# Shaping a minibinder against a ladderlectin-like protein

The target is a ladderlectin-like protein from Percomorphaceae.

Target sequence: MIGASKAQEIVCPEGWTRFQGRCYYYNTEALTWPEADANCAGLEASLVSIHSPQEYTFLFQQVPVNGISATWLGGFYLEGEWMWLDGSWFYQGFFAEPSPYNTNPCLSVFSSDGWINYNCNQYFPSFCVKAALSHTGQTE

Starting binder: MKSLLEILKEQRDVLSPRQFFLFYLVAFGLIPESALDYVKEQAEIIKKKNPEALKEILEHTKYIAEESGNERAKENYEMIKEVFEKKKQ

Computed backbone of the complex, before any changes:
């Protein structure tokens, strides 16, 4: 692609994986949802908000296939609506087997099954995301 | 009394959905002790931007915590309330 020859390089920190101009980190430490949110914030990142099928497919490939664990995402239920942490509104059509939302307002992904909601005090791995930084402004 | 969602919709230019969701978790006793300092940091951010918004959020979270009878929610609310009531520069 001719447009792909830009001078910018997309760089992710060590241990992070690049996808479409963003850096993703799979935290294997089992944390509650609010602990996972705090952990991503401490890395100058956020729990993942998913906005395309390509992003969903990419993240699913990063989740270990063990059949017994979910992974926290940046989705949550608040007073009748699901939302993403980045402020965008949530499309609910990907729920596999939803549980009651008021007691399970935290969003995860479970293997290839789509969205699964849980009590926020469950201990799961999580995904963090942040914008990839351009290397073109870095000093030598 | 306004719901948290109604407050969020009125404050969308000032406050993030994360901030409102964290206080929702406070109200239902879903913030573990290990994350409480992080929630206080978010409350400080809200207070600096719009202290009336923080006041409304706290009033709503107090109501929910008292209606549920959830002791953890009441304790977490009291600790977050200190952020609003603390005098600063």
């Amino acid at each position: 692609m001719i447009g792909a020859s830009k001078a910018q390089e997309i760089v992710c920190p060590e241990g992070w994986t690049r996808f479409q101009g963003r850096c993703y980190y799979y935290n294997t430490e089992a944390l509650t949802w609010p602990e996972a949110d705090a952990n991503c914030a401490g890395l100058e990142a956020s729990l993942v908000s998913i906005h395309s099928p390509q992003e969903y497919t990419f993240l699913f490939q990063q989740v270990p296939v063990n059949g017994i664990s979910a992974t926290w995402l940046g989705g949550f239920y608040l007073e009748g609506e699901w939302m993403w942490l980045d402020g965008s509104w949530f499309y609910q059509g990907f729920f596999a087997e939803p549980s009651p939302y008021n007691t399970n307002p935290c969003l995860s992904v479970f293997s290839s099954d789509g969205w699964i909601n849980y009590n926020c005090n469950q201990y799961f791995p999580s995904f963090c995301v942040k914008a990839a930084l351009s290397h073109t402004g870095q000093t030598e | 009394m306004k719901s948290l969602l109604e407050i969020l919709k009125e404050q969308r230019d000032v406050l993030s959905p994360r901030q409102f969701f964290l206080f929702y978790l406070v109200a239902f006793g879903l913030i573990p002790e290990s994350a409480l300092d992080y929630v206080k940091e978010q409350a400080e951010i809200i207070k600096k931007k719009n202290p009336e918004a923080l006041k409304e959020i706290l009033e709503h979270t107090k109501y929910i915590a008292e209606e549920s009878g959830n002791e953890r929610a009441k304790e977490n609310y009291e600790m977050i309330k200190e952020v609003f009531e603390k005098k600063k520069q």

All structures and binding outcomes described here are computed predictions, not experimental measurements.

## Helix 2 and the following loop

Trial 1 makes the binder changes R18->G and I31->G. Think of the pair as a predicted downgrade to binding, so the starting binder remains the working design. R18, on helix 2, forms a salt bridge with target D37, hydrogen-bonds to target S46 and lies against target L85. I31, in the following loop, rests on target P34. Glycine has no side chain to replace these contacts, which may explain why the variant cannot be placed confidently on the target.

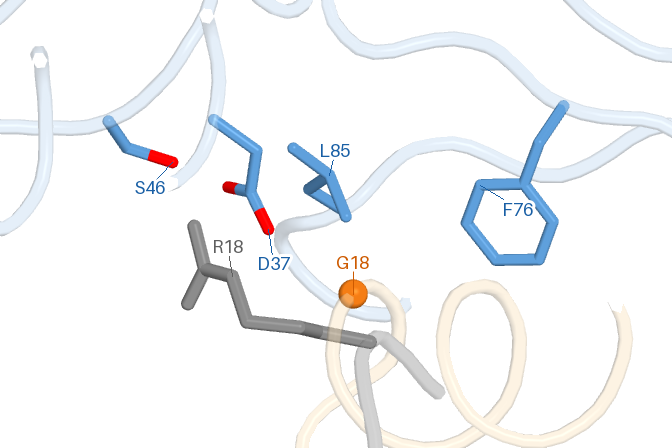
R18->G, overlaid on the earlier pose near target D37, S46, F76 and L85, with the old side chain gray, the new residue orange and the target blue. Only one of the repeated predictions is pictured each time, with dashes for its possible hydrogen bonds; the description keeps to bonds found in a majority of the models.

Trial 2 combines L22->D on helix 2 with L30->F in the loop. Computationally, this variant binds less favorably than the working design. Both leucines make only light contact, L22 with target W33 and D37, and L30 with target P34, N119 and N121. The variant has no reliable pose. Repulsion between the new aspartate and target D37 is plausible, as is crowding by the phenylalanine.

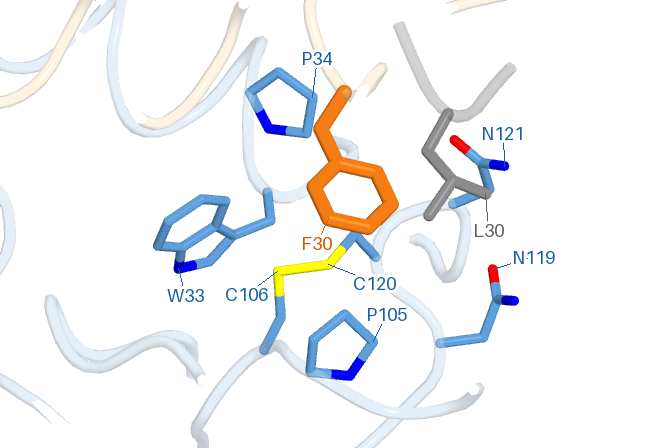
L30->F near target P34, N119, C120 and N121.

## Helix 1 and the central interface

Trial 3 introduces L5->K on helix 1 and M79->A on helix 5. Engineered into the working design, they are predicted to tighten binding, and both are kept. L5 touches target E79 and E81, with a backbone hydrogen bond to the former; K5 simply lies against target E79. Lysine may suit this acidic patch, but the contacts do not clearly explain the gain. Although binder L4 now leans on target E79, binder S3 and L4 lose their hydrogen bonds to it, and binder K9 loses its salt bridge with target E81. Binder position 79 has no steady target contact with either residue.

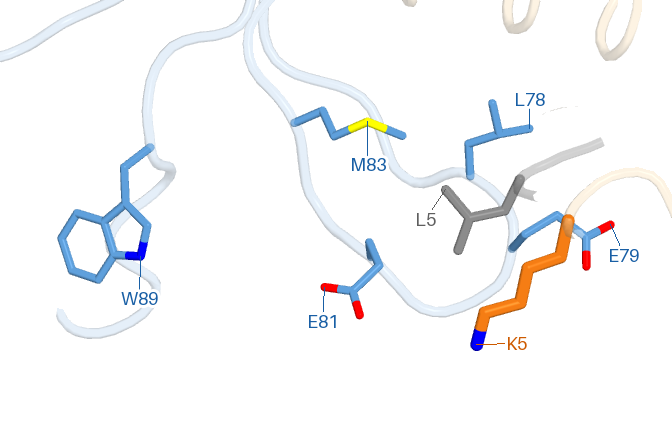
L5->K near target L78, E79, E81 and M83.

Trial 4 pairs K5->L with L25->D on helix 2. The predicted binding outlook is strongly negative. K5 touches target E79, while L25 sits against target W33, P34 and C120. No convincing complex emerges for the variant. Since position 5 merely regains its starting residue, the likelier main cost is placing a charge against a nonpolar patch.

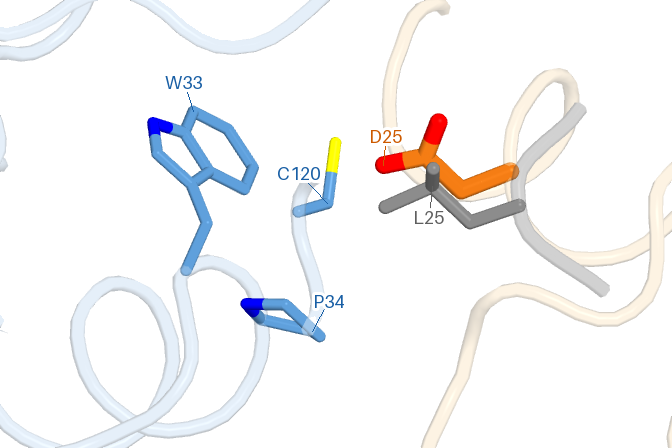
L25->D, overlaid on the earlier pose near target W33, P34 and C120.

Trial 5 repeats K5->L, now with S34->E on helix 3. Computed against the working design, the outcome is negative for binding. Binder S34 hydrogen-bonds to target E35, which a glutamate could repel. Removing K5 from beside target E79 may also contribute, and the variant's uncertain placement leaves both explanations open.

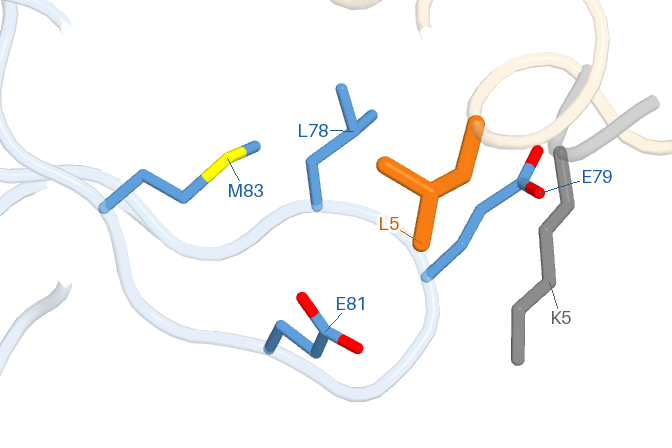
K5->L near target L78, E79, E81 and M83.

Trial 6 makes F20->K on helix 2 and L30->M in the loop. Think of these as a predicted upgrade to binding; both join the working design. Position 20 grazes target L78 before and after. L30 brushes target P34 and N121, whereas M30 also reaches target N102, P105, N119 and C120, all lightly. Flexible, unbranched methionine may follow this surface better, though its effect cannot be separated from the lysine's.

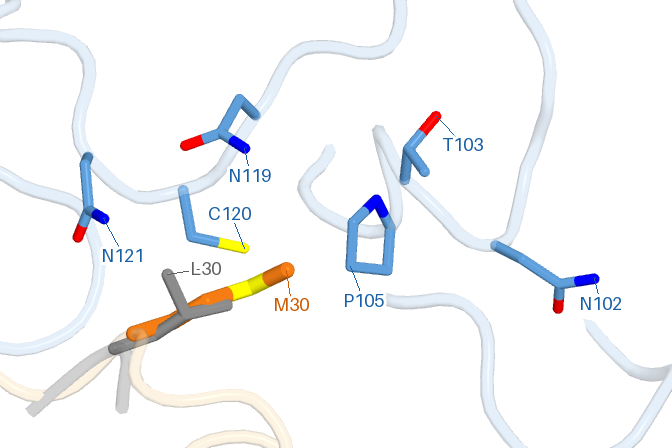
L30->M near target N102, P105, N119, C120 and N121.

## The surface around target W33 and D37

Trial 7 introduces L25->W and S34->N. Built into the working design, they are expected to loosen binding greatly. L25 rests on target C120 and S34 hydrogen-bonds to target E35, but the variant finds no dependable binding position. Tryptophan may be too large for the leucine's space, and asparagine may not reproduce the shorter serine's bond geometry.

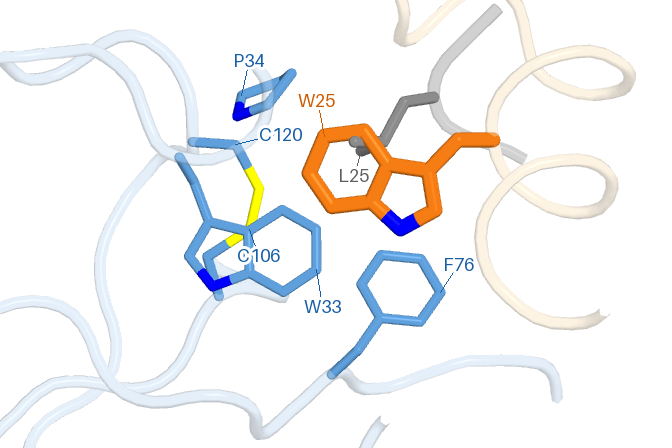
L25->W near target W33, P34, F76, C106 and C120.

Trial 8 combines K5->E and L22->F. In the computation, this binder binds less well than the working design. K5 has no steady target contact at this stage, whereas E5 lies against target E79. F22 turns leucine's light touch on target W33 and D37 into close contact with both and with target P34. Meanwhile, binder R18 loses its hydrogen bond to target S46, and binder Y38 loses its packing against target D37. The new ring may disturb its neighbors, and E5 brings like charges together, so added contact need not help.

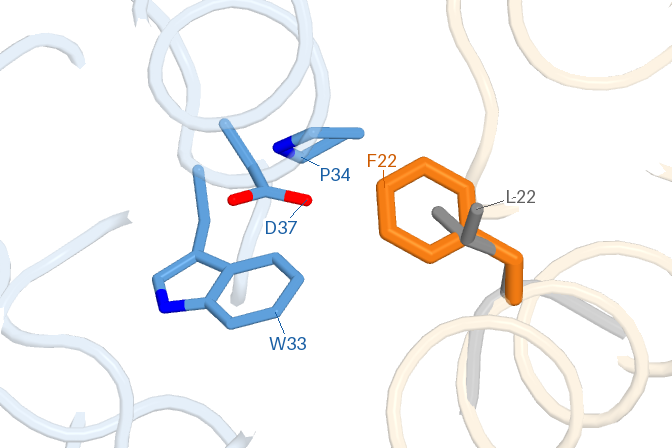
L22->F near target W33, P34 and D37.

Trial 9 makes R18->Y and S34->F. The modelled outlook for binding is much poorer. Tyrosine cannot replace arginine's salt bridge with target D37, and phenylalanine lacks serine's hydroxyl for bonding to target E35. Losing these polar links is a reasonable explanation, although there is no trustworthy pose to confirm it.

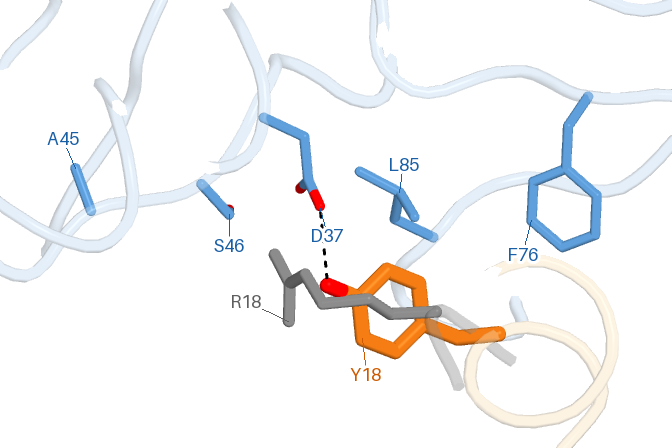
R18->Y near target D37, A45, S46, F76 and L85.

Trial 10 pairs L25->I with M30->G. Against the working design, the computed result is sharply negative for binding. I25 loses leucine's contact with target C120 and only skims target P34. G30 keeps faint contact with target P34 and N121 but gives up methionine's wider reach. Neither position now meets target C120, suggesting that covering this patch matters. Isoleucine branches closer to the backbone than leucine, so it may fit poorly despite its equal size.

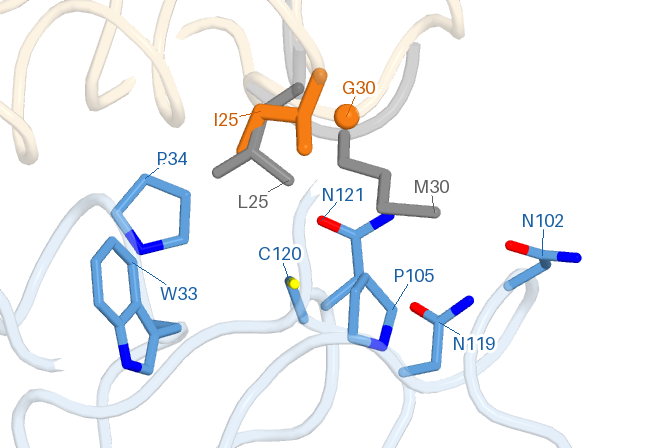
M30->G and L25->I near target W33, P34, P105, C120 and N121.

Trial 11 introduces F21->Y and L22->F, both on helix 2. Think of them as a large predicted downgrade to binding. F21 nestles among target W33, F76, P105 and C106, where tyrosine's hydroxyl might lack room or a hydrogen-bond partner. The variant cannot be positioned with confidence, and F22, also present in trial 8, may share the cost.

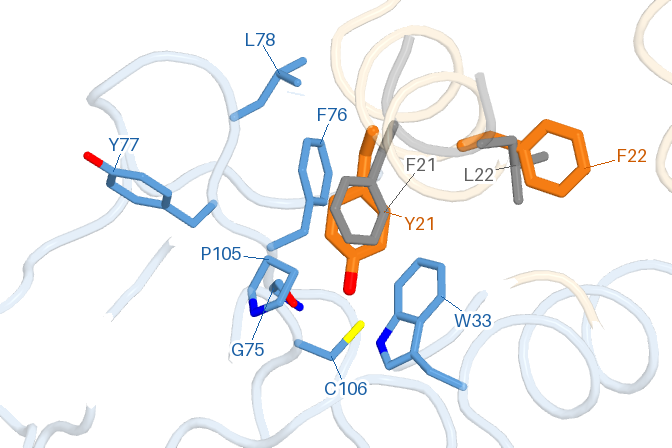
F21->Y and L22->F, overlaid on the earlier pose near target W33, F76, P105 and C106.

## Helices 2, 3 and 4

Trial 12 makes F23->I on helix 2 and A35->V on helix 3. Computationally, the variant binds more favorably than the working design and replaces it. Position 23 makes no steady target contact either way. V35 lies against target P34 and E35, as alanine does, and may fill that space more fully. However, binder R18 loses packing against target D37, and binder I31 against target P34, so the contacts alone do not account for the gain.

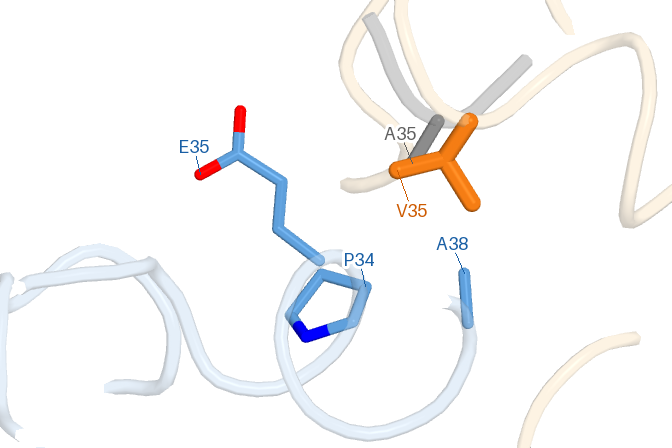
A35->V near target P34, E35 and A38.

Trial 13 combines P17->V and L25->F on helix 2. Placed in the working design, they are predicted to weaken binding severely. P17 sits against target F76 and L85, and L25 at this stage against target P34. The variant's binding arrangement is unresolved. Valine may disturb the start of the helix, where proline restrains the backbone, and phenylalanine may crowd the site of L25.

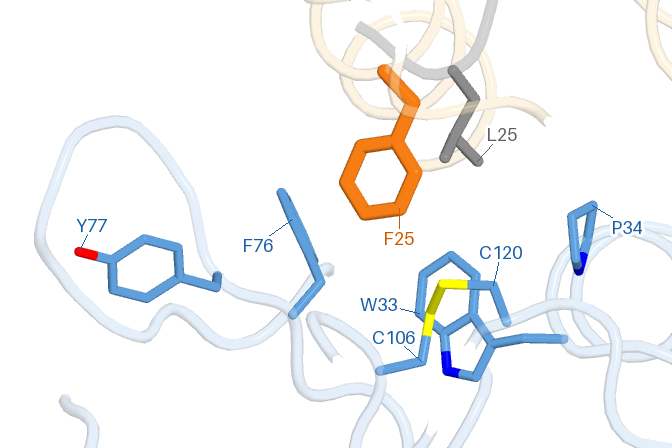
L25->F near target W33, P34, F76 and C120.

Trial 14 introduces H60->Y and T61->V on helix 4. The predicted binding outlook is positive, and both changes are carried forward. Neither position contacts the target steadily, immediately before or after the change. Elsewhere, binder L4 regains packing against target E79, and binder R18 against target D37. The benefit may be indirect, perhaps arising from how the binder's helices settle together.

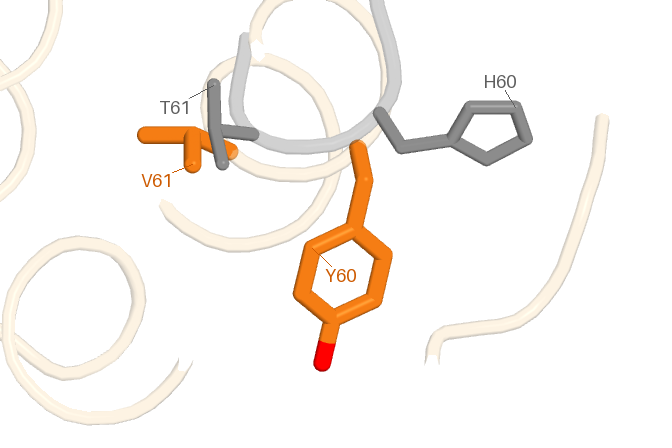
H60->Y and T61->V, with no target residue close enough to be drawn.

Trial 15 pairs F21->Y with Y38->K on helix 3. Computed against the working design, the outcome is strongly negative for binding. F21 contacts target W33, F76, P105, C106 and C120. Y38 hydrogen-bonds to target D37 and lies along target D37, A38 and A41. The variant yields no reliable complex. A hydroxyl at position 21 is again suspect, but losing the flat ring at position 38 could also matter.

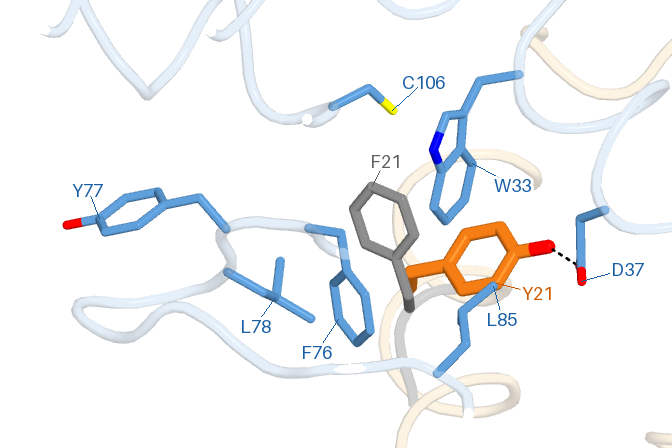
F21->Y near target W33, F76, L78 and C106.

Trial 16 makes R12->K on helix 1 and Y38->H. Think of the pair as neutral for predicted binding; the working design stays as it is. Neither residue at position 12 has a steady target contact. H38 keeps the hydrogen bond to target D37 and rests against target D37 and A38, though no longer A41. Binder F21 gains contact with target L78, while binder L25 loses target C120. A smaller polar ring appears able to do much of tyrosine's job.

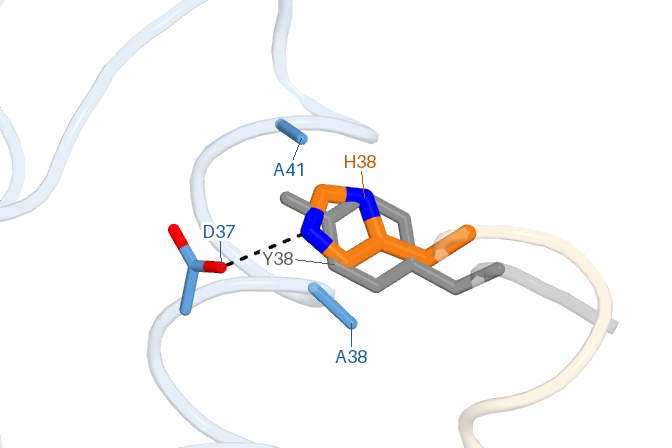
Y38->H near target D37, A38 and A41.

## The whole interface

The best design is the one from trial 14, carrying L5->K, F20->K, F23->I, L30->M, A35->V, H60->Y, T61->V and M79->A. It is predicted to bind far better than the starting binder, with a confidently modelled interface.

Final binder: MKSLKEILKEQRDVLSPRQKFLIYLVAFGMIPESVLDYVKEQAEIIKKKNPEALKEILEYVKYIAEESGNERAKENYEAIKEVFEKKKQ

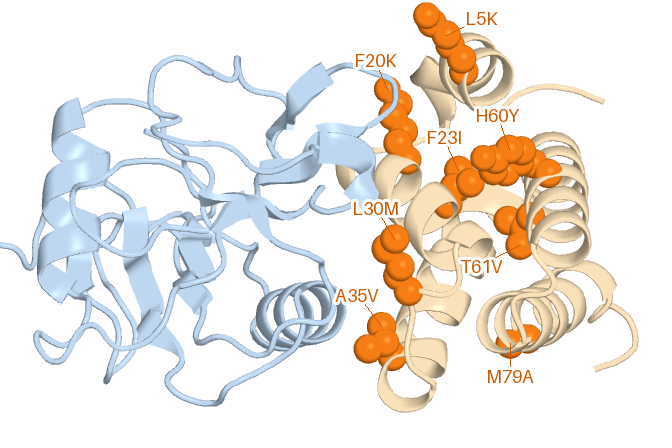
The final complex, with the target pale blue, the binder pale orange and side chains that differ from the start as orange spheres.

The predictions favor a closely fitted nonpolar center bordered by polar links, although the paired changes make each position's preference an inference. At the center, they favor phenylalanine at binder position 21, among target W33, F76, P105 and C106, and leucine at position 25, against target W33 and C120. Around these, they favor binder R18 for target D37 and S46, the small hydroxyl of binder S34 for target E35, and a hydrogen-bonding ring, tyrosine or histidine, at binder position 38 for target D37. Binder P17, I31 and V35 add nonpolar contact, with flexible M30 at the edge.

The predictions disfavor variants with tyrosine at binder position 21, a charged, aromatic or beta-branched residue at 25, or a larger residue at 34. They also argue against removing R18, using glycine at loop positions 30 or 31, and placing acidic side chains beside target E35, D37 or E79.